Interviewer: The target is a Bradyrhizobium signal transduction histidine kinase dimerisation/phosphoacceptor domain-containing protein.

Target sequence: MGDPFAASESERRYRQVQAELAHANRVVTMGQITGSIAHEVNQPITAAVIRAQAALRWLGREPPDLGEVRELLTQVVRNAARAGEVVGRIRDIIKKVPPGRTCWRSTARSAK

Starting binder: MDIEELKEILEAIKKGEKIALNILPNFDGKSPFFIRFADFLIRDLQKIEKKIEKLLKKEKKKKN

Predicted structure:
């Protein structure tokens, strides 16, 4: 039986990065960068998903068209890497903007 | 059907999966839309991987 040891490692990695993501979400919700960044990440992810779906269709043909599958998967990797680059820039921006606290504004008054 | 091409496709799939797994946690908590698309990408790549592995196994039997 396929014991998902990779799934266990992915689960731990997922949790470790969630703290970084929560910090990034706070920066994004400040409104300075939300629209632009969301668009920049959304475009390559959407392009990758569409191309993966298309690759499944070419694989479902009889015979499957491996040339089309290979081309589409090349584009999936390219678009996923682009999304990763954008995510990396978001994380860099967050490091430059110290959060101060979990609450961005008026923390001193509401801390009690 | 070319075994080397199937192996190359399989490696591209695994690379895509790794990248998508690294992206997925970074979107959690901000937009269900991003999480949903990244999750779909991983699931679709796993489906493609399974199909390619079956084809590769079949072609190896023909060669041998």

Designer: All structures and binding outcomes here are computed, not measured.

Interviewer: The first trial gives the binder tyrosine in place of Ile13, isoleucine in place of Leu24, glycine in place of Asn26 and leucine in place of Phe27. Ile13 touches the target's Leu73, Asn26 and Phe27 its Val87, and Leu24 nothing consistently. Does this undermine the predicted binding?

Designer: Yes, severely. No reliable pose emerges, so the contacts cannot single out a cause. The starting design remains the incumbent.

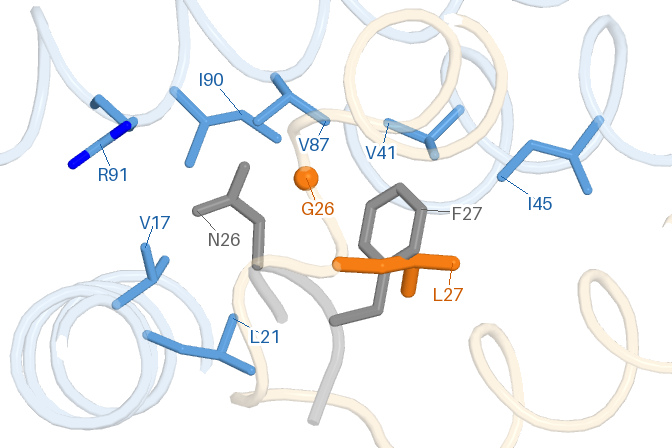
Leucine at 27 and glycine at 26 near the target's Val87 and Ile90, overlaid on the earlier pose, with old side chains gray, new ones orange and target residues blue. Here and below, any dashes link polar atoms that lie close in one sampled model; a bond that most other predictions lack is treated as absent in the text.

Interviewer: Next come valine in place of Phe27, tyrosine in place of Leu41, tryptophan in place of Asp44 and valine in place of Leu55. On the target, Phe27 meets Val87, Leu41 meets Ala48 and Val49, Asp44 hydrogen-bonds to Gln53 and touches Leu56, and Leu55 grazes Leu59 and Pro64. Would the modelled grip be firmer?

Designer: No, far weaker, with no dependable placement. Two bulky rings might crowd the target's helix, but that is conjecture.

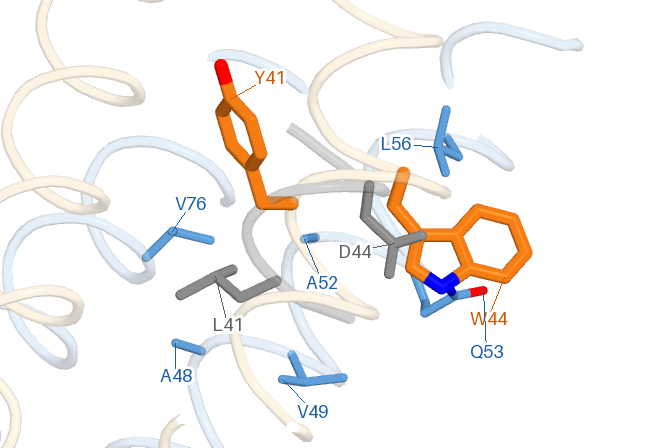
Tryptophan at 44 and tyrosine at 41, overlaid near the target's Ala48, Val49 and Gln53.

Interviewer: Take leucine in place of Ile19, which contacts the target's Ala80 and Ala81, and phenylalanine in place of Pro25, which has no steady partner. Is the predicted complex more or less stable?

Designer: More stable, and this becomes the incumbent. Leu19 keeps both alanines and adds Val77, while Phe25 stays off the target. The binder's Asn26 gains a backbone hydrogen bond to Arg91, and Phe27 reaches Ile94. Leucine may fit better, and removing proline may relax the first helix; neither mutation can claim the credit alone.

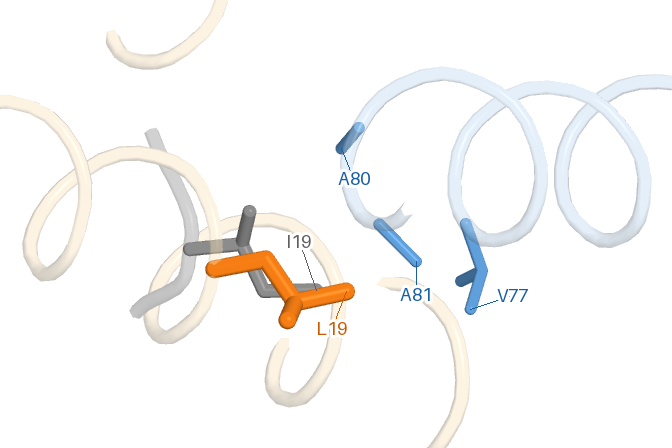
Leucine at 19 with the target's Val77, Ala80 and Ala81.

Interviewer: Consider tyrosine in place of both Asn26, the partner of the target's Arg91, and Leu41, which covers its Ala48 and Val49. Do they undermine the incumbent's predicted hold?

Designer: Yes, badly, and the pose is uncertain. Tyrosine at 41 has now appeared in two large losses, though always with other mutations.

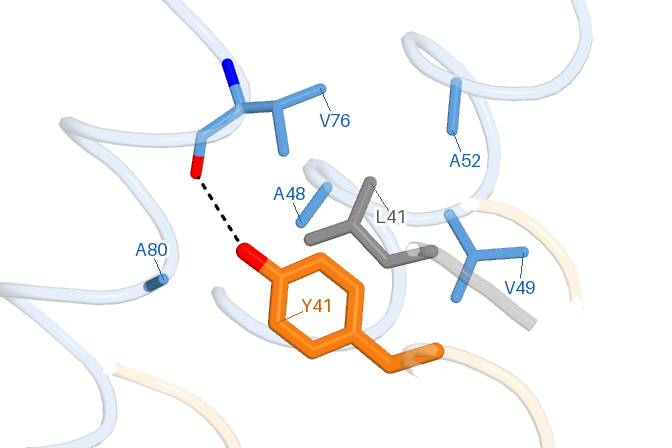
Tyrosine at 41 near the target's Ala48, Val49 and Val76.

Interviewer: With methionine in place of that same Leu41, and glutamate in place of Leu55, which skims the target's Leu59 and Pro64, would the binder be expected to hold more firmly?

Designer: No, much less firmly, and it cannot be placed with confidence. Methionine's flexibility or a charge beside nonpolar residues could be responsible.

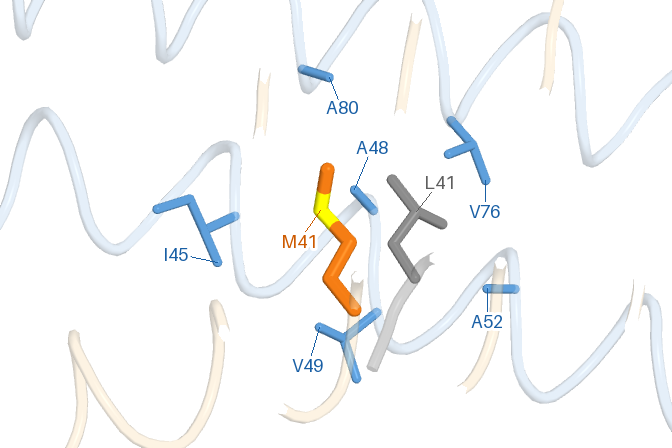
Methionine at 41 near the target's Ile45, Ala48 and Val49.

Interviewer: The binder's Glu5 lies against the target's Leu66 and Arg70, forming a salt bridge with the arginine. What does tyrosine in place of Glu5 do to computed stability?

Designer: It lowers it. The ring touches Leu66, Gly67 and Arg70, but the salt bridge goes, and the binder's Met1 leaves Pro64 and Leu66. The charge pairing probably helps secure this end.

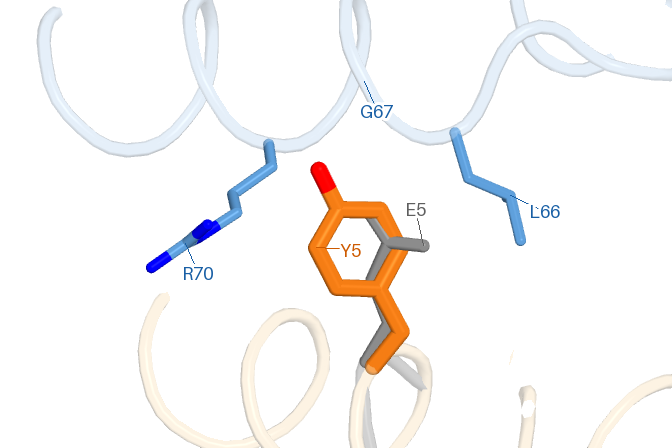
Tyrosine at 5 with the target's Leu66, Gly67 and Arg70.

Interviewer: Does isoleucine in place of Ala12, which only brushes the target's Leu73 and Val77, undermine the predicted binding?

Designer: No, it builds on it, giving a new incumbent. Ile12 rests against Leu73, although the binder's Ile9 loses that residue and Phe27 loses Ile94. The larger hydrophobic side chain likely fills space that alanine leaves empty.

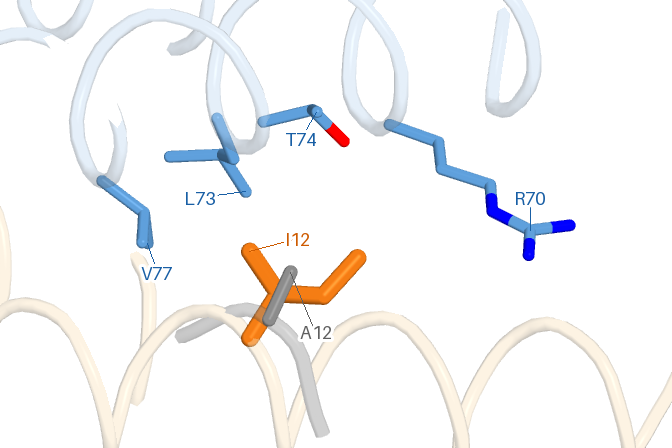
Isoleucine at 12 beside the target's Leu73 and Val77.

Interviewer: Now take aspartate in place of Glu8, tyrosine in place of Phe33, phenylalanine in place of Leu41 and threonine in place of Leu55. Glu8 pairs with the target's Arg70 and Leu41 covers Ala48 and Val49, while Phe33 grazes Asn42, and Leu55 grazes Leu59 and Pro64. Would the modelled hold be firmer?

Designer: No, weaker. Asp8, Tyr33 and Thr55 have no steady partners. Phe41 keeps Ala48 but trades Val49 for Val76 and Ala80, while the binder's Leu45 loses Val76 and Asn26 loses Val87. The ring may displace its neighbour, though the missing salt bridge could also matter.

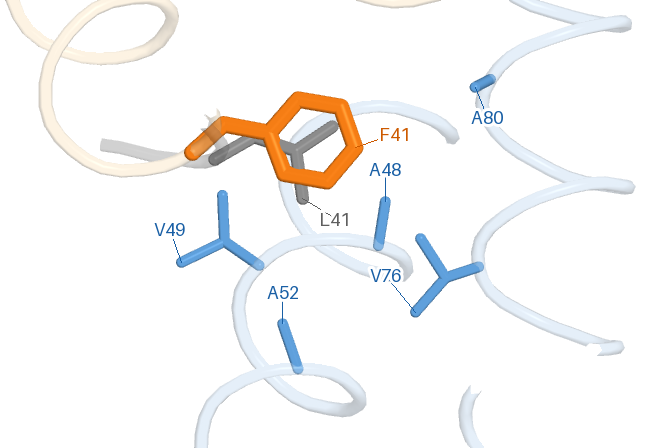
Phenylalanine at 41 with the target's Ala48, Val76 and Ala80.

Interviewer: With tyrosine in place of Leu55, again at the fringe of the target's Leu59 and Pro64, is the predicted complex more or less stable?

Designer: About equally stable, so the incumbent stays. Tyr55 makes fuller contact with both, but covering this edge apparently adds little.

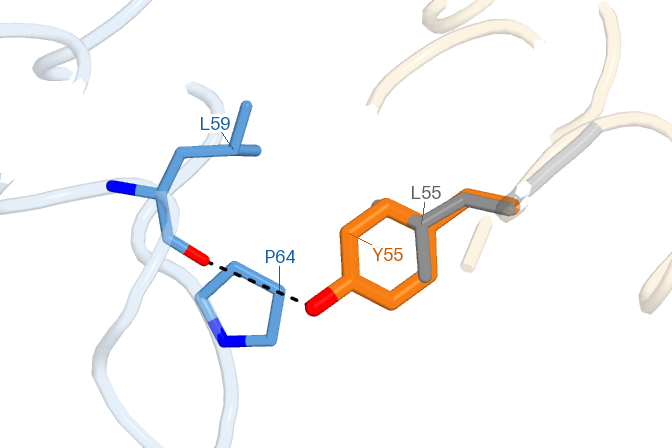
Tyrosine at 55 with the target's Leu59 and Pro64.

Interviewer: Pair that tyrosine in place of Leu55 with proline in place of Asp28, a loop residue without steady target contact. Does this undermine the expected binding?

Designer: No, it keeps pace without displacing the incumbent. Tyr55 makes the same contacts, and Pro28 meets the target's Ile90, Arg91 and Ile94. The binder's Asn26 loses Val87, perhaps offsetting that gain.

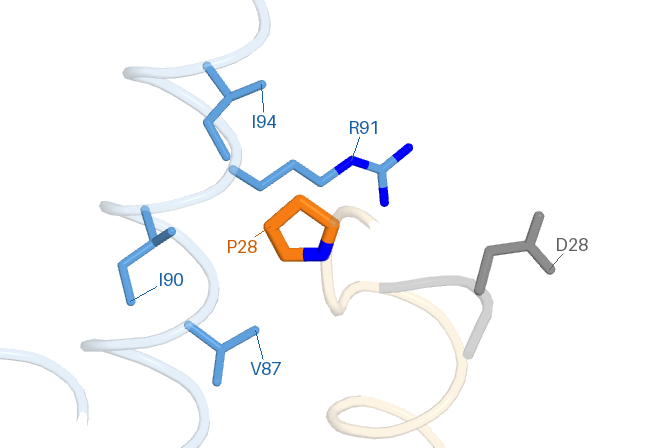
Proline at 28 with the target's Ile90, Arg91 and Ile94.

Interviewer: Had the binder carried phenylalanine in place of Lys30, another loop residue with no regular partner, would its predicted grip be firmer?

Designer: No, about as firm, so it is not kept. Phe30 reaches the target's Ile90 and Ile94, while Asn26 again loses Val87. The loop may simply be exchanging contacts.

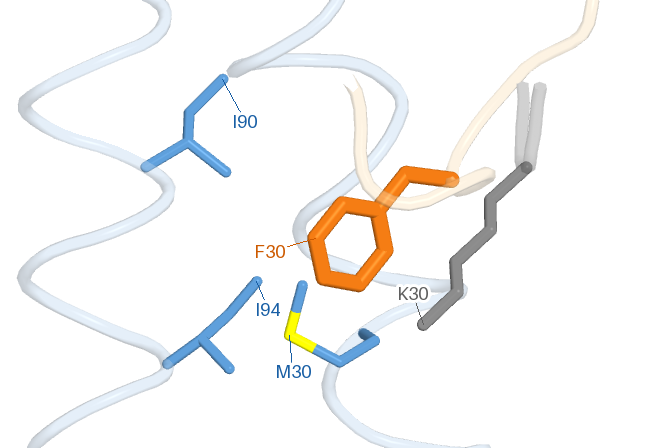
Phenylalanine at 30 with the target's Ile90 and Ile94.

Interviewer: Suppose we put lysine in place of Leu6, which touches the target's Leu66, and aspartate in place of Glu8, which pairs with its Arg70. More or less stable in the model?

Designer: Far less stable. Both contacts survive, salt bridge included, but the binder's Met1 loses Pro64, Glu5 loses Leu66 and Ile9 loses Val69. A charge on the hydrophobic face and a shorter acid may loosen this end; their shares cannot be separated.

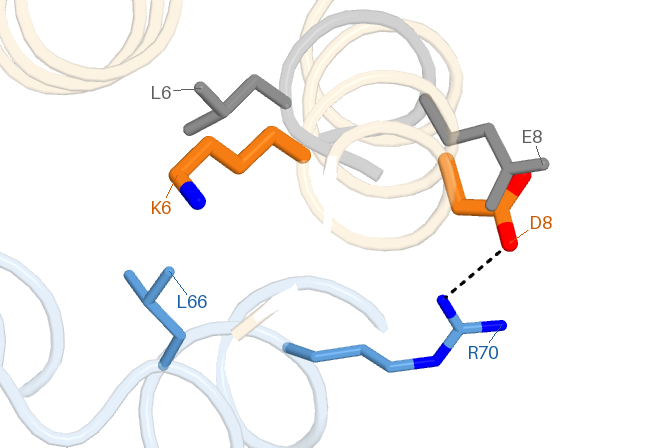
Aspartate at 8 and lysine at 6 with the target's Arg70 and Leu66.

Interviewer: Next are methionine in place of Phe27, proline in place of Asp28, serine in place of Asp44 and isoleucine in place of Lys51. Phe27 touches the target's Val87, Asp28 nothing steadily, and Lys51 its Leu56 and Leu59. Asp44 now only skims Val49, Ala52, Gln53 and Leu56. Do these undermine the predicted binding?

Designer: No, they build on it, and all enter the incumbent. Met27 spans the target's Ala38, Val41, Val87 and Ile90, Pro28 meets Ile90 and Ile94, Ser44 hydrogen-bonds to Gln53, and Ile51 keeps Leu59. The binder's Ile23 gains Ala80 and Phe40 gains Gln53, while Asn26 loses Val87 and Phe37 loses Ile45. Flexible methionine plausibly fits between the target's helices, but no mutation is isolated, and proline brought no gain earlier.

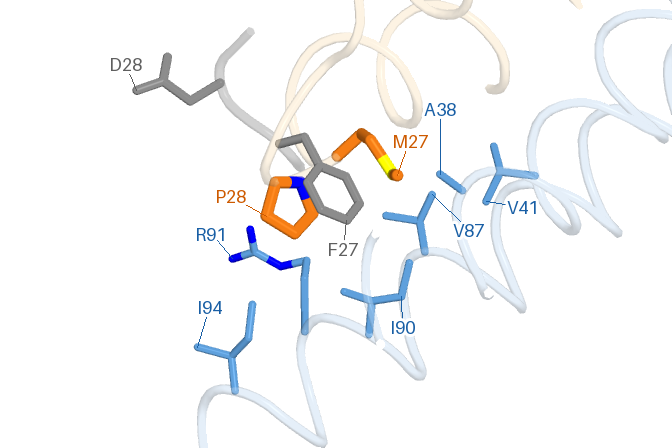
Methionine at 27 and proline at 28 with the target's Ala38, Val41, Val87, Ile90 and Ile94.

Interviewer: Consider asparagine in place of Ile9, tyrosine in place of Ile12, methionine in place of Leu19 and tyrosine in place of Ser44. On the target, Ile9 meets Leu66, Val69 and Arg70, Ile12 meets Leu73, Leu19 covers Ala80 and Ala81, and Ser44 bonds to Gln53. Would the computed hold be firmer?

Designer: No, far weaker, with no trustworthy pose. Polar asparagine amid hydrophobic contacts and oversized rings are both possible causes.

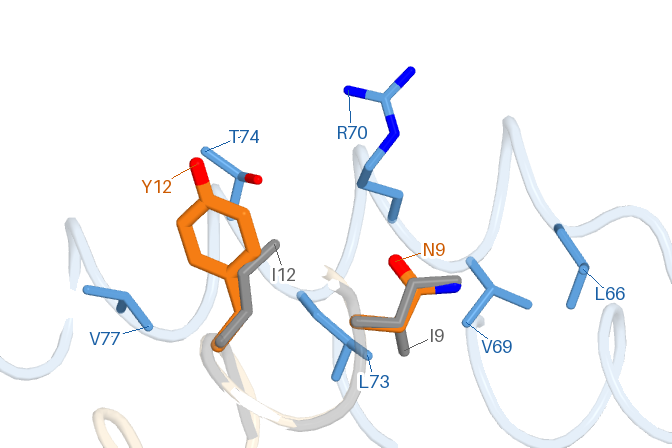
Asparagine at 9 and tyrosine at 12, overlaid near the target's Leu66, Val69 and Leu73.

Interviewer: What about just isoleucine in place of Leu41, over the target's Ala48 and Val49? Does predicted stability rise or fall?

Designer: It falls. Ile41 keeps both contacts and the binder's Phe37 regains Ile45, but Ile23 loses Ile45, Met27 loses Val41, and Asn26 loses its backbone bond to Arg91. Branching nearer the backbone may shift how the binder sits. A need for leucine's particular shape would fit every variant tried here.

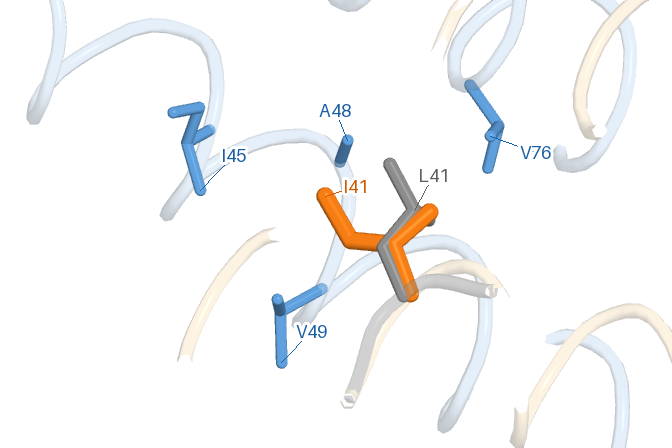
Isoleucine at 41 with the target's Ile45, Ala48 and Val49.

Interviewer: Does alanine in place of Phe34, which leans on the target's Val41, undermine the modelled binding?

Designer: No, it keeps pace, though the incumbent stands. Ala34 only brushes Val41, Asn42 and Ile45. The binder's Ile23 loses Ile45 and Gly84, and Asn26 swaps its backbone bond to Arg91 for another hydrogen bond to it. The ring seems dispensable.

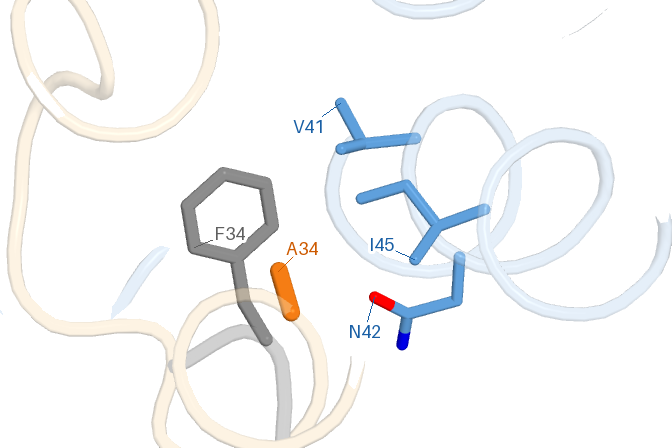
Alanine at 34 near the target's Val41, Asn42 and Ile45.

Interviewer: Take valine in place of Phe33, now without a steady partner, and tyrosine in place of Leu55, which grazes the target's Leu59. Would the expected grip be firmer?

Designer: No, about the same, and neither is kept. Val33 skims the target's Asn42 and Tyr55 rests on Pro64. Both positions look peripheral.

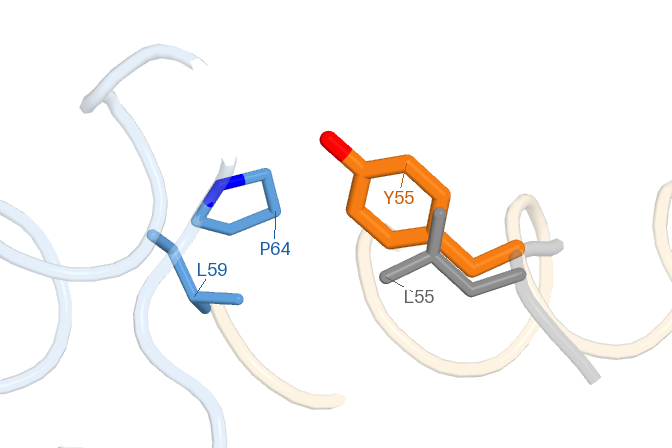
Tyrosine at 55 near the target's Leu59 and Pro64.

Interviewer: With tyrosine in place of Pro28, which contacts the target's Ile90 and Ile94, and isoleucine in place of Ser44, which bonds to its Gln53, is the predicted complex more or less stable?

Designer: Less stable. Tyr28 finds no lasting partner, and Ile44 touches Ala52 and Gln53 without the hydrogen bond. The binder's Phe37 gains Ile45, but Ile23 loses Ile45 and Ala80, and Met27 loses Val41. Either mutation could be unsettling the fit.

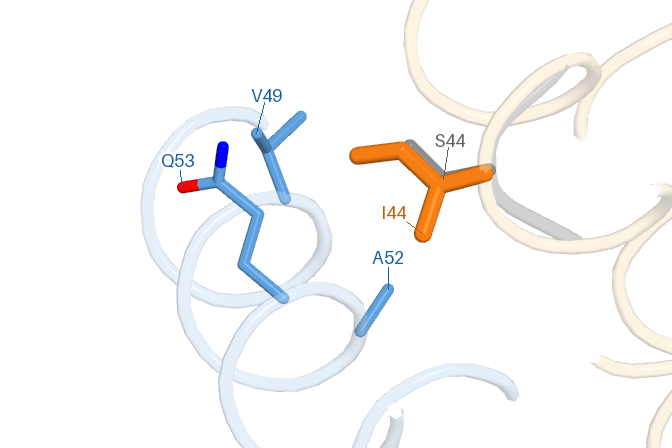
Isoleucine at 44 with the target's Val49, Ala52 and Gln53.

Interviewer: Which design is best overall?

Designer: The incumbent carrying Ile12, Leu19, Phe25, Met27, Pro28, Ser44 and Ile51. It is predicted to bind far better than the start, with a confidently modelled interface.

Final binder: MDIEELKEILEIIKKGEKLALNILFNMPGKSPFFIRFADFLIRSLQKIEKIIEKLLKKEKKKKN

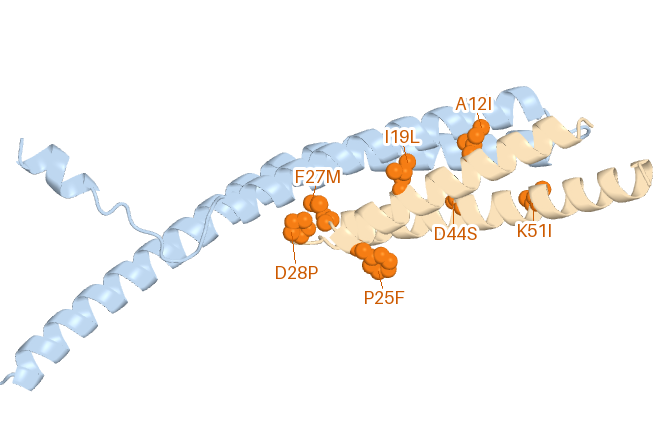
The whole final complex, with the target pale blue, the binder pale orange and side chains that differ from the start as orange spheres.

Interviewer: What does this target want from a binder?

Designer: The predictions favor closely fitted, mostly aliphatic side chains. On the binder's first helix, Leu6, Ile9, Ile12 and Ile13 cover the target from Leu66 to Leu73, Glu5 pairs with Arg70, and Leu19 and Ile23 lie over the alanine-rich stretch around Ala80. On the second, the models prefer leucine at 41 against Ala48 and Val49, while Leu45, Ile48, Ile51 and Ile52 extend the hydrophobic face. Flexible Met27 and compact Pro28 near the target's Ile90, with small, polar Ser44 at its Gln53, are favored as a group.

The predictions argue against replacing Leu41 or losing Glu5's charge. Less certainly, since these came in combinations, they disfavor polar residues at 6 and 9 and bulky ones at 44. Extra aromatic contact at 30 or 55 brings no predicted gain.